User: A binder for this site on eumetazoan Exonuclease 1 faces exposed strand edges and nonpolar patches bordered by charged side chains. How can a 65-residue minibinder satisfy that mixture?

Target: MGIQGLLPLLKPIQKPVSIAEDFAGQVIGVDAYCWLHKGAYGCAMELVEGKKSFIYVNYILKRVNMLLHFNVKPILVFDGSYLPSKAGQEARRRKTRQENKAKGLAFLRAGNRQQAQECFQKCVDITPEMALEVIKECRKKGVDCIVAPYEADAQLAYLMKAGIAQAIISEDSDLLVYGCQKVLYM

Starting binder: MRFFAIPFRKGGKENEIIIGEEEDMSEEEREEKERELRRLAERLKRPLPEASRKILAFIEERRRQ

Structure prediction before any mutation:
Amino acid sequence: MGIQGLLPLLKPIQKPVSIAEDFAGQVIGVDAYCWLHKGAYGCAMELVEGKKSFIYVNYILKRVNMLLHFNVKPILVFDGSYLPSKAGQEARRRKTRQENKAKGLAFLRAGNRQQAQECFQKCVDITPEMALEVIKECRKKGVDCIVAPYEADAQLAYLMKAGIAQAIISEDSDLLVYGCQKVLYM
Amino acid sequence: MRFFAIPFRKGGKENEIIIGEEEDMSEEEREEKERELRRLAERLKRPLPEASRKILAFIEERRRQ
């Protein structure tokens, strides 16, 4: 039994990154859809009930403020496909949302809060109003926001190719394939 | 939040995927993050196999900690 069997355990696959040391003074393009979706996940019940909630805005602003604190300039990129589409496909999505809402309410009556929350999370769609609220709050902080004509990933890839951004925050694996050399999966 | 860079090569160029990890994740949140990373590795299996393998190794390394 040789020491070579221990080498993978002694060599870490990754290295730690300090935002303050590695990204200060840089521009990072942000796939805002990823943050909108994750933020809405935390307030799905309120959004399904039609209540106003700013939890998703605060989720996003926390991350924006972290970047600004470390002297990183975020550019938030929003997908133009959040604009309303024609009514036919919306009718089907409304039916599916109603079905998941009914399931979630049934789980709540049974005392099963976790399964109720999972159902409500399936009812949440990102709306243009949600994107506009985030844009409004970001602009108050002087943060650049771009609404892409159709696809945010093409806009983000352009920001890197043009040298405007030095990294992208996104969960979209296509960005790694399409030549973004540095992607932060938050 | 902590960040970890996973370097890989594509077409002779150095690339990085940087994984962010909340410090106070619950067990459920940690399991969901792991599922997300496994889905990412699966999507990358064919176009970027080195990155895919390294993401899976990252998951295993974090489980030992």
């Amino acid at each position: 039994m040789g020491i070579q069997g221990l080498l993978p355990l002694l060599k870490p696959i990754q290295k730690p990154v300090s935002i303050a040391e590695d990204f200060a003074g840089q521009v990072i393009g942000v796939d805002a859809y990823c943050w909108l979706h994750k933020g809405a996940y935390g307030c799905a019940m309120e959004l399904v009930e039609g209540k106003k909630s700013f939890i998703y805005v605060n989720y996003i602003l926390k991350r924006v403020n972290m970047l600004l604190h470390f002297n990183v300039k975020p550019i938030l990129v929003f997908d133009g496909s959040y604009l309303p589409s024609k009514a036919g496909q919306e009718a089907r999505r409304r039916k599916t949302r109603q079905e998941n809402k009914a399931k979630g309410l049934a789980f709540l009556r049974a005392g099963n809060r976790q399964q109720a929350q999972e159902c409500f999370q399936k009812c949440v769609d990102i709306t243009p109003e949600m994107a506009l609220e985030v844009i409004k709050e970001c602009r108050k902080k002087g943060v650049d926001c771009i609404v892409a004509p159709y696809e945010a990933d093409a806009q983000l890839a352009y920001l890197m190719k043009a040298g405007i951004a030095q990294a992208i925050i996104s969960e979209d694996s296509d960005l790694l394939v399409y030549g973004c050399q540095k992607v932060l999966y938050m | 939040m902590r960040f970890f860079a996973i370097p890989f090569r594509k077409g002779g160029k150095e690339n990085e995927i940087i994984i962010g990890e909340e410090e106070d994740m619950s067990e459920e949140e940690r399991e969901e993050k792991e599922r997300e990373l496994r889905r990412l590795a699966e999507r990358l299996k064919r176009p970027l196999p080195e990155a895919s393998r390294k993401i899976l190794a990252f998951i295993e390394e974090r489980r030992r900690q």

Model: The starting binder pairs its first strand with target K15 and V17, and its second with target Q181, V183 and Y185. Its two helices cover neighboring surface. All structures here are modeled, and each verdict on binding is a prediction from them, not a measurement.

User: Taking that binder as the reference, evaluate how I17K affects it.

Model: It probably underperforms the reference by a wide margin. Binder I17, on the second strand, rests against target Y185. The lysine variant cannot be placed reliably, perhaps because burying a charge on this nonpolar face is costly.

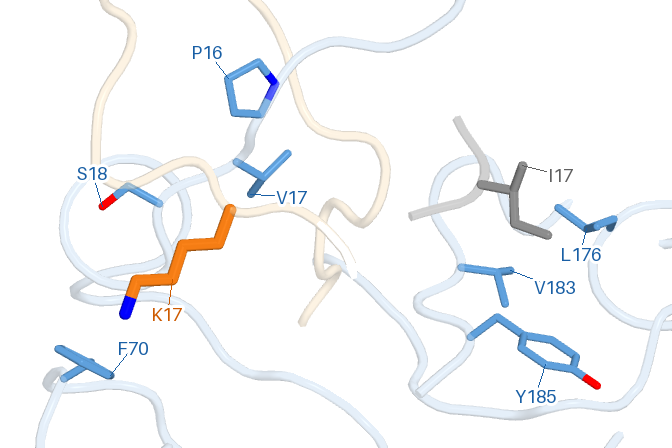
I17K overlaid on the reference pose near target V183 and Y185, with the old side chain gray, the new one orange and target residues blue. Here and below, any dashes link polar atoms that lie close in one sampled model; the text counts only contacts that most of the models share.

User: Gain, loss or no change from A5R?

Model: A predicted gain. On the binder's first strand, alanine's backbone hydrogen bond with target K15 gives way to arginine's contact with target V17 and salt bridge to target D22. That pairing may help despite nearby target K182, but other contacts shift too, with binder R2 and F4 reaching target P16. This variant becomes the reference.

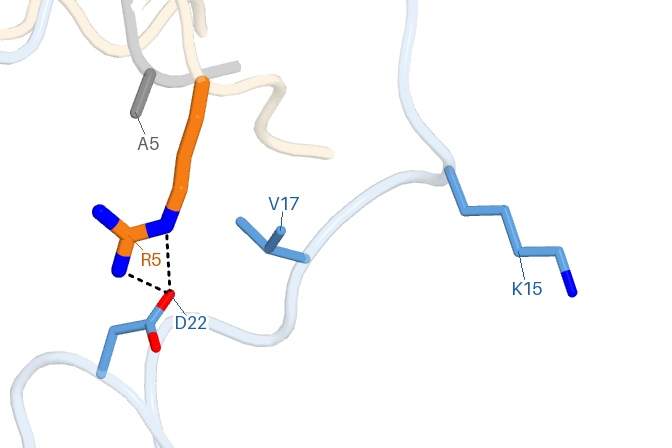
A5R beside target K15, V17 and D22.

User: Should I prioritize E16G when choosing which binders to make?

Model: No, predicted binding falls sharply. Binder E16 pairs its backbone with target Q181 and V183 and forms a salt bridge with target K182. Glycine removes the charge and probably loosens the second strand, and no dependable bound arrangement emerges.

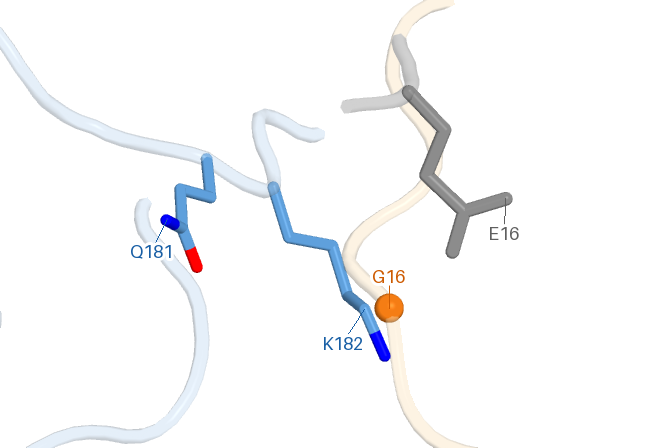
E16G overlaid on the reference pose near target Q181 and K182.

User: Evaluate A57P: better binder, worse binder, or equivalent?

Model: A much worse binder in the prediction, with no convincing placement. Binder A57 only grazes target L9 and I13, so the likely problem is structural: proline lacks the backbone hydrogen needed to continue the second helix.

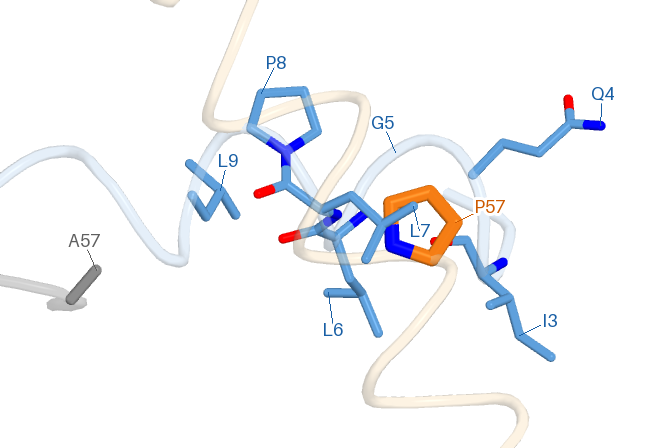
A57P overlaid on the reference pose near target L6, P8 and L9.

User: How does N15M compare with the reference?

Model: It probably matches it. Binder N15, on the second strand, touches target Q181, and methionine also reaches target L176 and G179. Meanwhile, binder K33 and E36 lose contact with target Y185, possibly offsetting any benefit. The reference keeps asparagine.

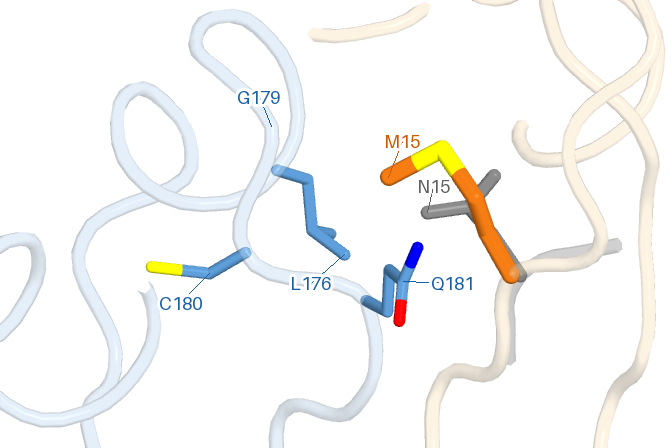
N15M beside target L176, G179 and Q181.

User: Gain, loss or no change from I19V?

Model: A predicted loss. Binder I19, on the second strand, lies against target Y185, whereas valine only brushes it. Both residues suit strands, so the shorter reach is a plausible cause. Binder E36 also loses its hydrogen bond to that tyrosine.

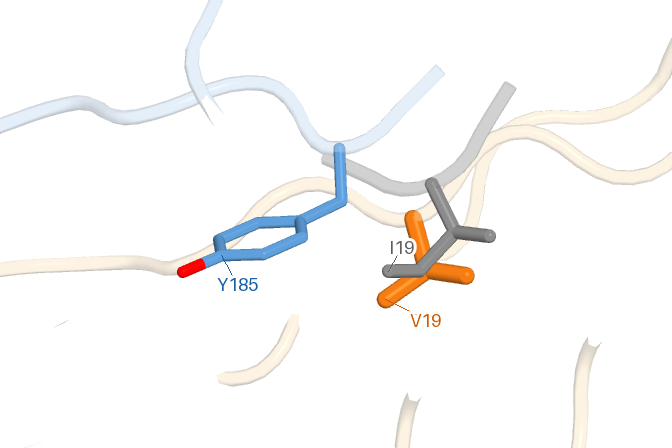
I19V beside target Y185.

User: Should I prioritize F58E?

Model: No, expected binding drops steeply. Binder F58, on the second helix, covers target I13, and the variant has no trustworthy docking position. A carboxylate is presumably a poor replacement for a ring against that hydrocarbon side chain.

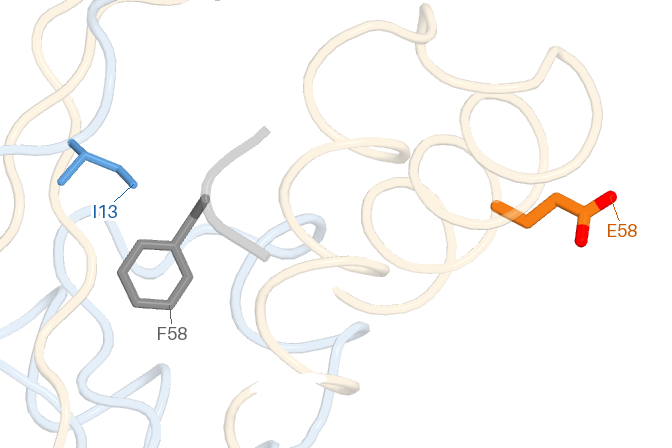
F58E overlaid on the reference pose near target I13.

User: Evaluate L40F: better, worse or equivalent?

Model: A better binder, as modeled. Leucine on the binder's first helix contacts target S173 and Y185. Phenylalanine keeps both and adds target E171 and L176, suggesting that the broad ring fills this space more completely. The improvement comes despite losing the hydrogen bond from binder E36 to target Y185. The reference is now A5R/L40F.

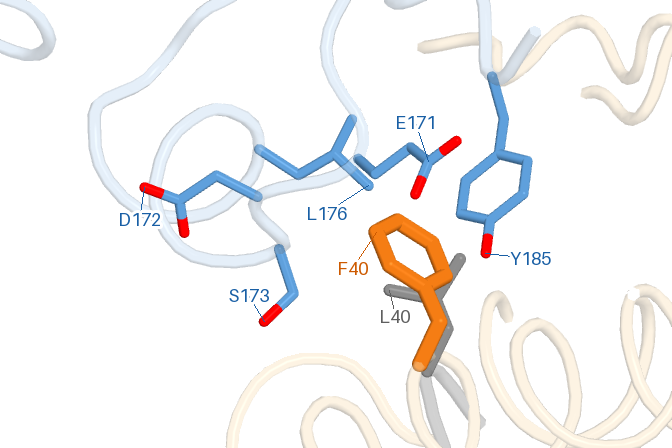
L40F among target E171, S173, L176 and Y185.

User: Evaluate how E36F affects this binder.

Model: It probably falls far below the reference. Binder E36, on the first helix, forms a salt bridge with target K38 while sitting near the like-charged target E171. Phenylalanine touches target E171 and Y185 but gives up the bridge, and binder F40 loses target Y185, among other shifts. Both the missing charge and competition between the rings could contribute.

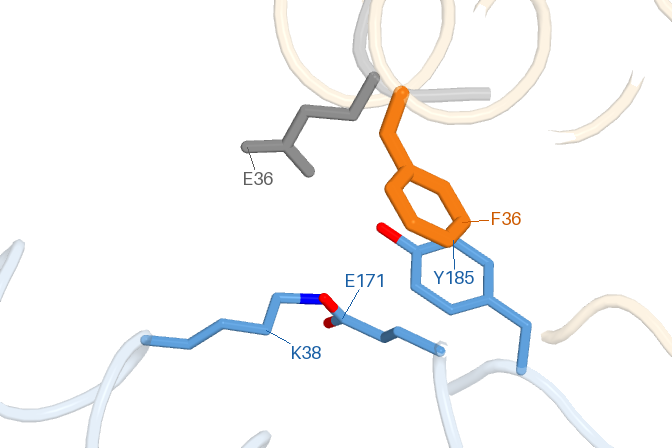
E36F beside target K38, E171 and Y185.

User: Gain, loss or no change from K33M?

Model: A computed loss. Binder K33, on the first helix, leans on target Y185, while methionine finds no lasting partner on the target. Binder I18 also loses target K182. Lysine's long chain apparently supplies useful packing that a more hydrophobic residue does not automatically preserve.

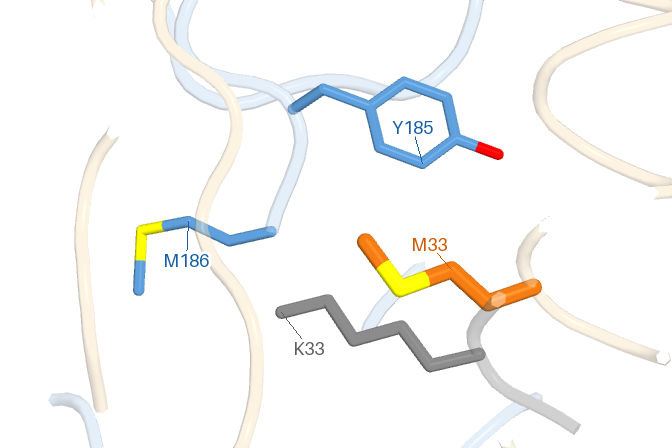
K33M near target Y185 and M186.

User: Should I prioritize R5A?

Model: No particular reason; predicted binding is about the same. The salt bridge to target D22 disappears, but the backbone hydrogen bond with target K15 returns, binder F3 meets target V17, and binder F58 meets target Q14. Arginine's earlier advantage therefore seems to depend on the rest of the interface. The reference retains R5.

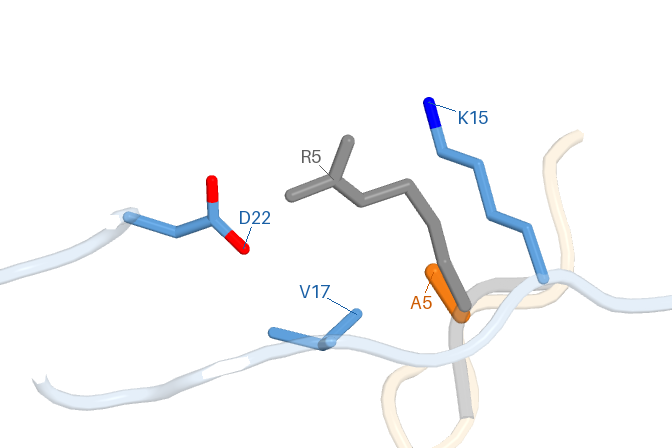
R5A beside target K15, V17 and D22.

User: Is G20L a better binder, a worse one, or equivalent?

Model: Worse, by prediction. This second-strand position keeps its backbone hydrogen bond with target Y185, and leucine adds contact with target M186. However, binder M1 and F3 lose that methionine, and binder I19 loses target Y185. The new side chain may displace existing packing.

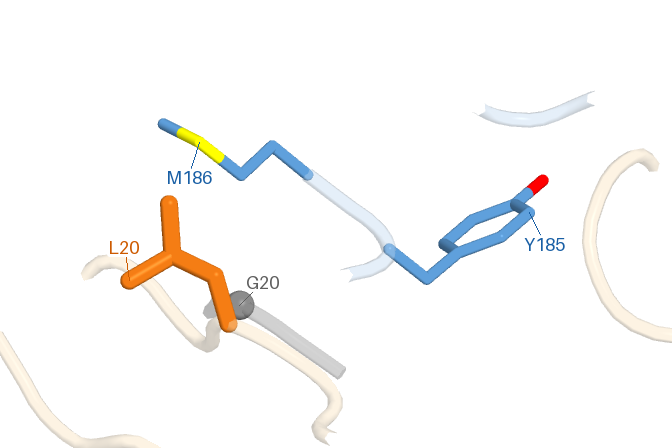
G20L beside target Y185 and M186.

User: How does F40I compare with the reference?

Model: It probably underperforms badly. Isoleucine keeps target Y185 but loses the ring's contacts with target E171, S173 and L176. New contacts from binder R5 and E36 do not rescue it. Branching next to the backbone likely gives isoleucine the wrong reach and suits the helix less well.

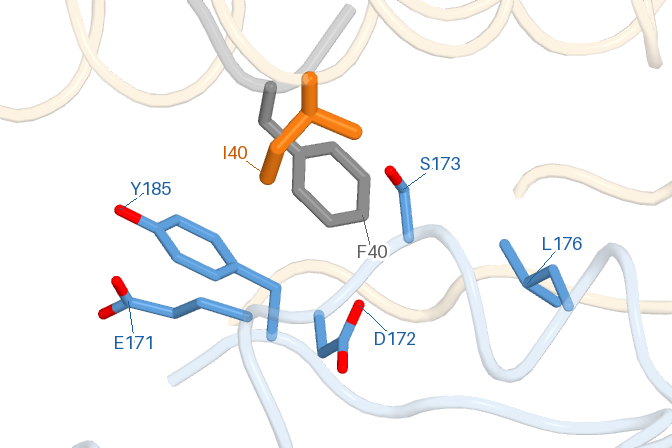
F40I among target E171, S173, L176 and Y185.

User: Gain, loss or no change from I6S?

Model: A large predicted loss, with no reliable bound structure. Binder I6, on the first strand, has no persistent target contact in the reference, so contacts do not explain this. A small polar residue may undermine the binder's own core.

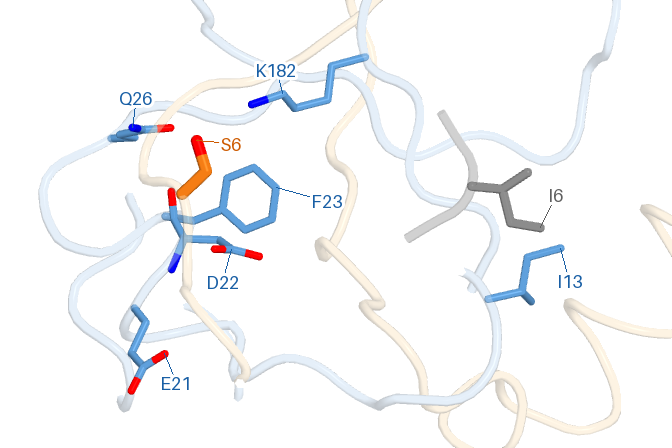
I6S overlaid on the reference pose near target I13, D22 and F23.

User: Should I prioritize N15F?

Model: Yes, predicted binding rises. Where asparagine touches only target Q181, phenylalanine lies along the target loop of G179, C180 and Q181. Binder E14 gains a backbone hydrogen bond to target Q181 and binder R43 bonds to the backbone of target E171, although binder K10 and I19 lose contacts. Since methionine brings no gain here, the flat ring may matter more than hydrophobicity alone. This substitution joins the reference.

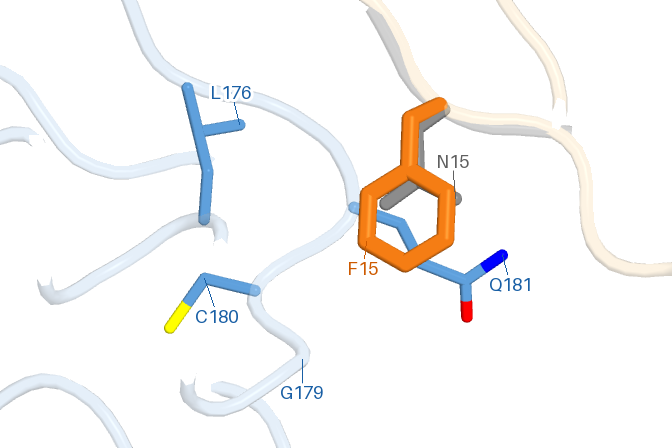
N15F beside target G179, C180 and Q181.

User: Evaluate F40L: better, worse or equivalent?

Model: A worse binder, as computed. Leucine retains target S173 and Y185 but gives up target E171 and L176, and binder R43 loses its hydrogen bond to target E171. This supports the idea that the ring's wider coverage matters in this background too.

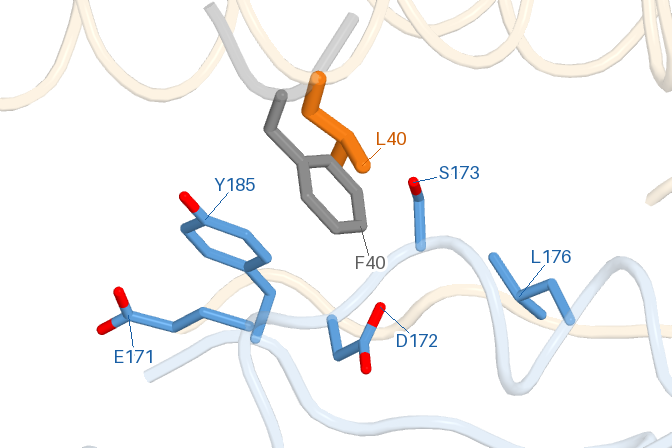
F40L among target E171, S173, L176 and Y185.

User: Evaluate how F15Y affects this binder.

Model: It probably matches the reference. Tyrosine covers target G179, C180 and Q181 just as phenylalanine does, and binder K13 picks up target Q181. The hydroxyl seems tolerated without clear benefit, so F15 stays.

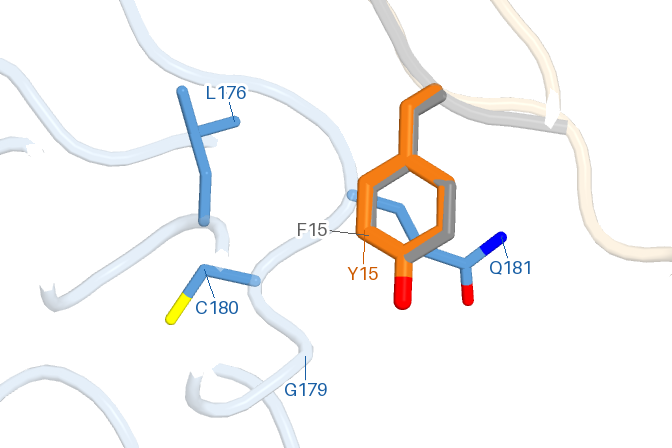
F15Y beside target G179, C180 and Q181.

User: Which design is best overall?

Model: A5R/N15F/L40F, which is predicted to bind far better than the start: MRFFRIPFRKGGKEFEIIIGEEEDMSEEEREEKERELRRFAERLKRPLPEASRKILAFIEERRRQ

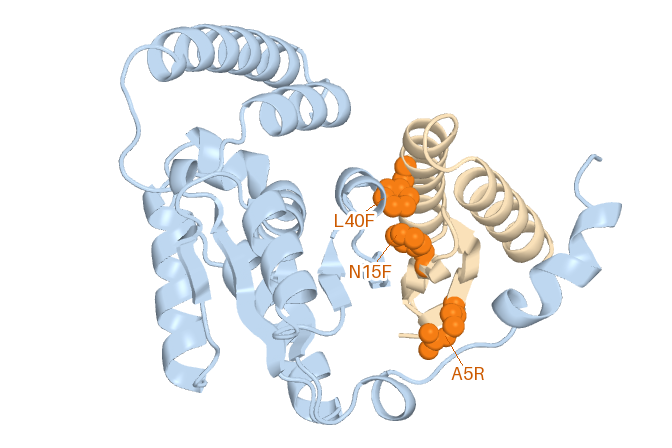
The final complex, with the target pale blue, the binder pale orange and the A5R/N15F/L40F side chains as orange spheres.

User: What does this target want from a binder?

Model: The predictions favor a strand paired with target Q181, V183 and Y185, supported by well-placed aromatic rings. Binder position 15 does best with phenylalanine or tyrosine against the target's G179 to Q181 loop. At binder position 40, phenylalanine spans target E171, S173, L176 and Y185 and beats both leucine and isoleucine.

They also favor keeping binder E16 and E36 opposite target K182 and K38, along with the binder's nonpolar I6, I17, I19 and F58, and its K33 against target Y185. Binder position 5 accepts arginine or alanine once F40 is present. They argue against charge at binder positions 17 and 58, serine at 6, glycine at 16, bulk at 20 and proline within the second helix.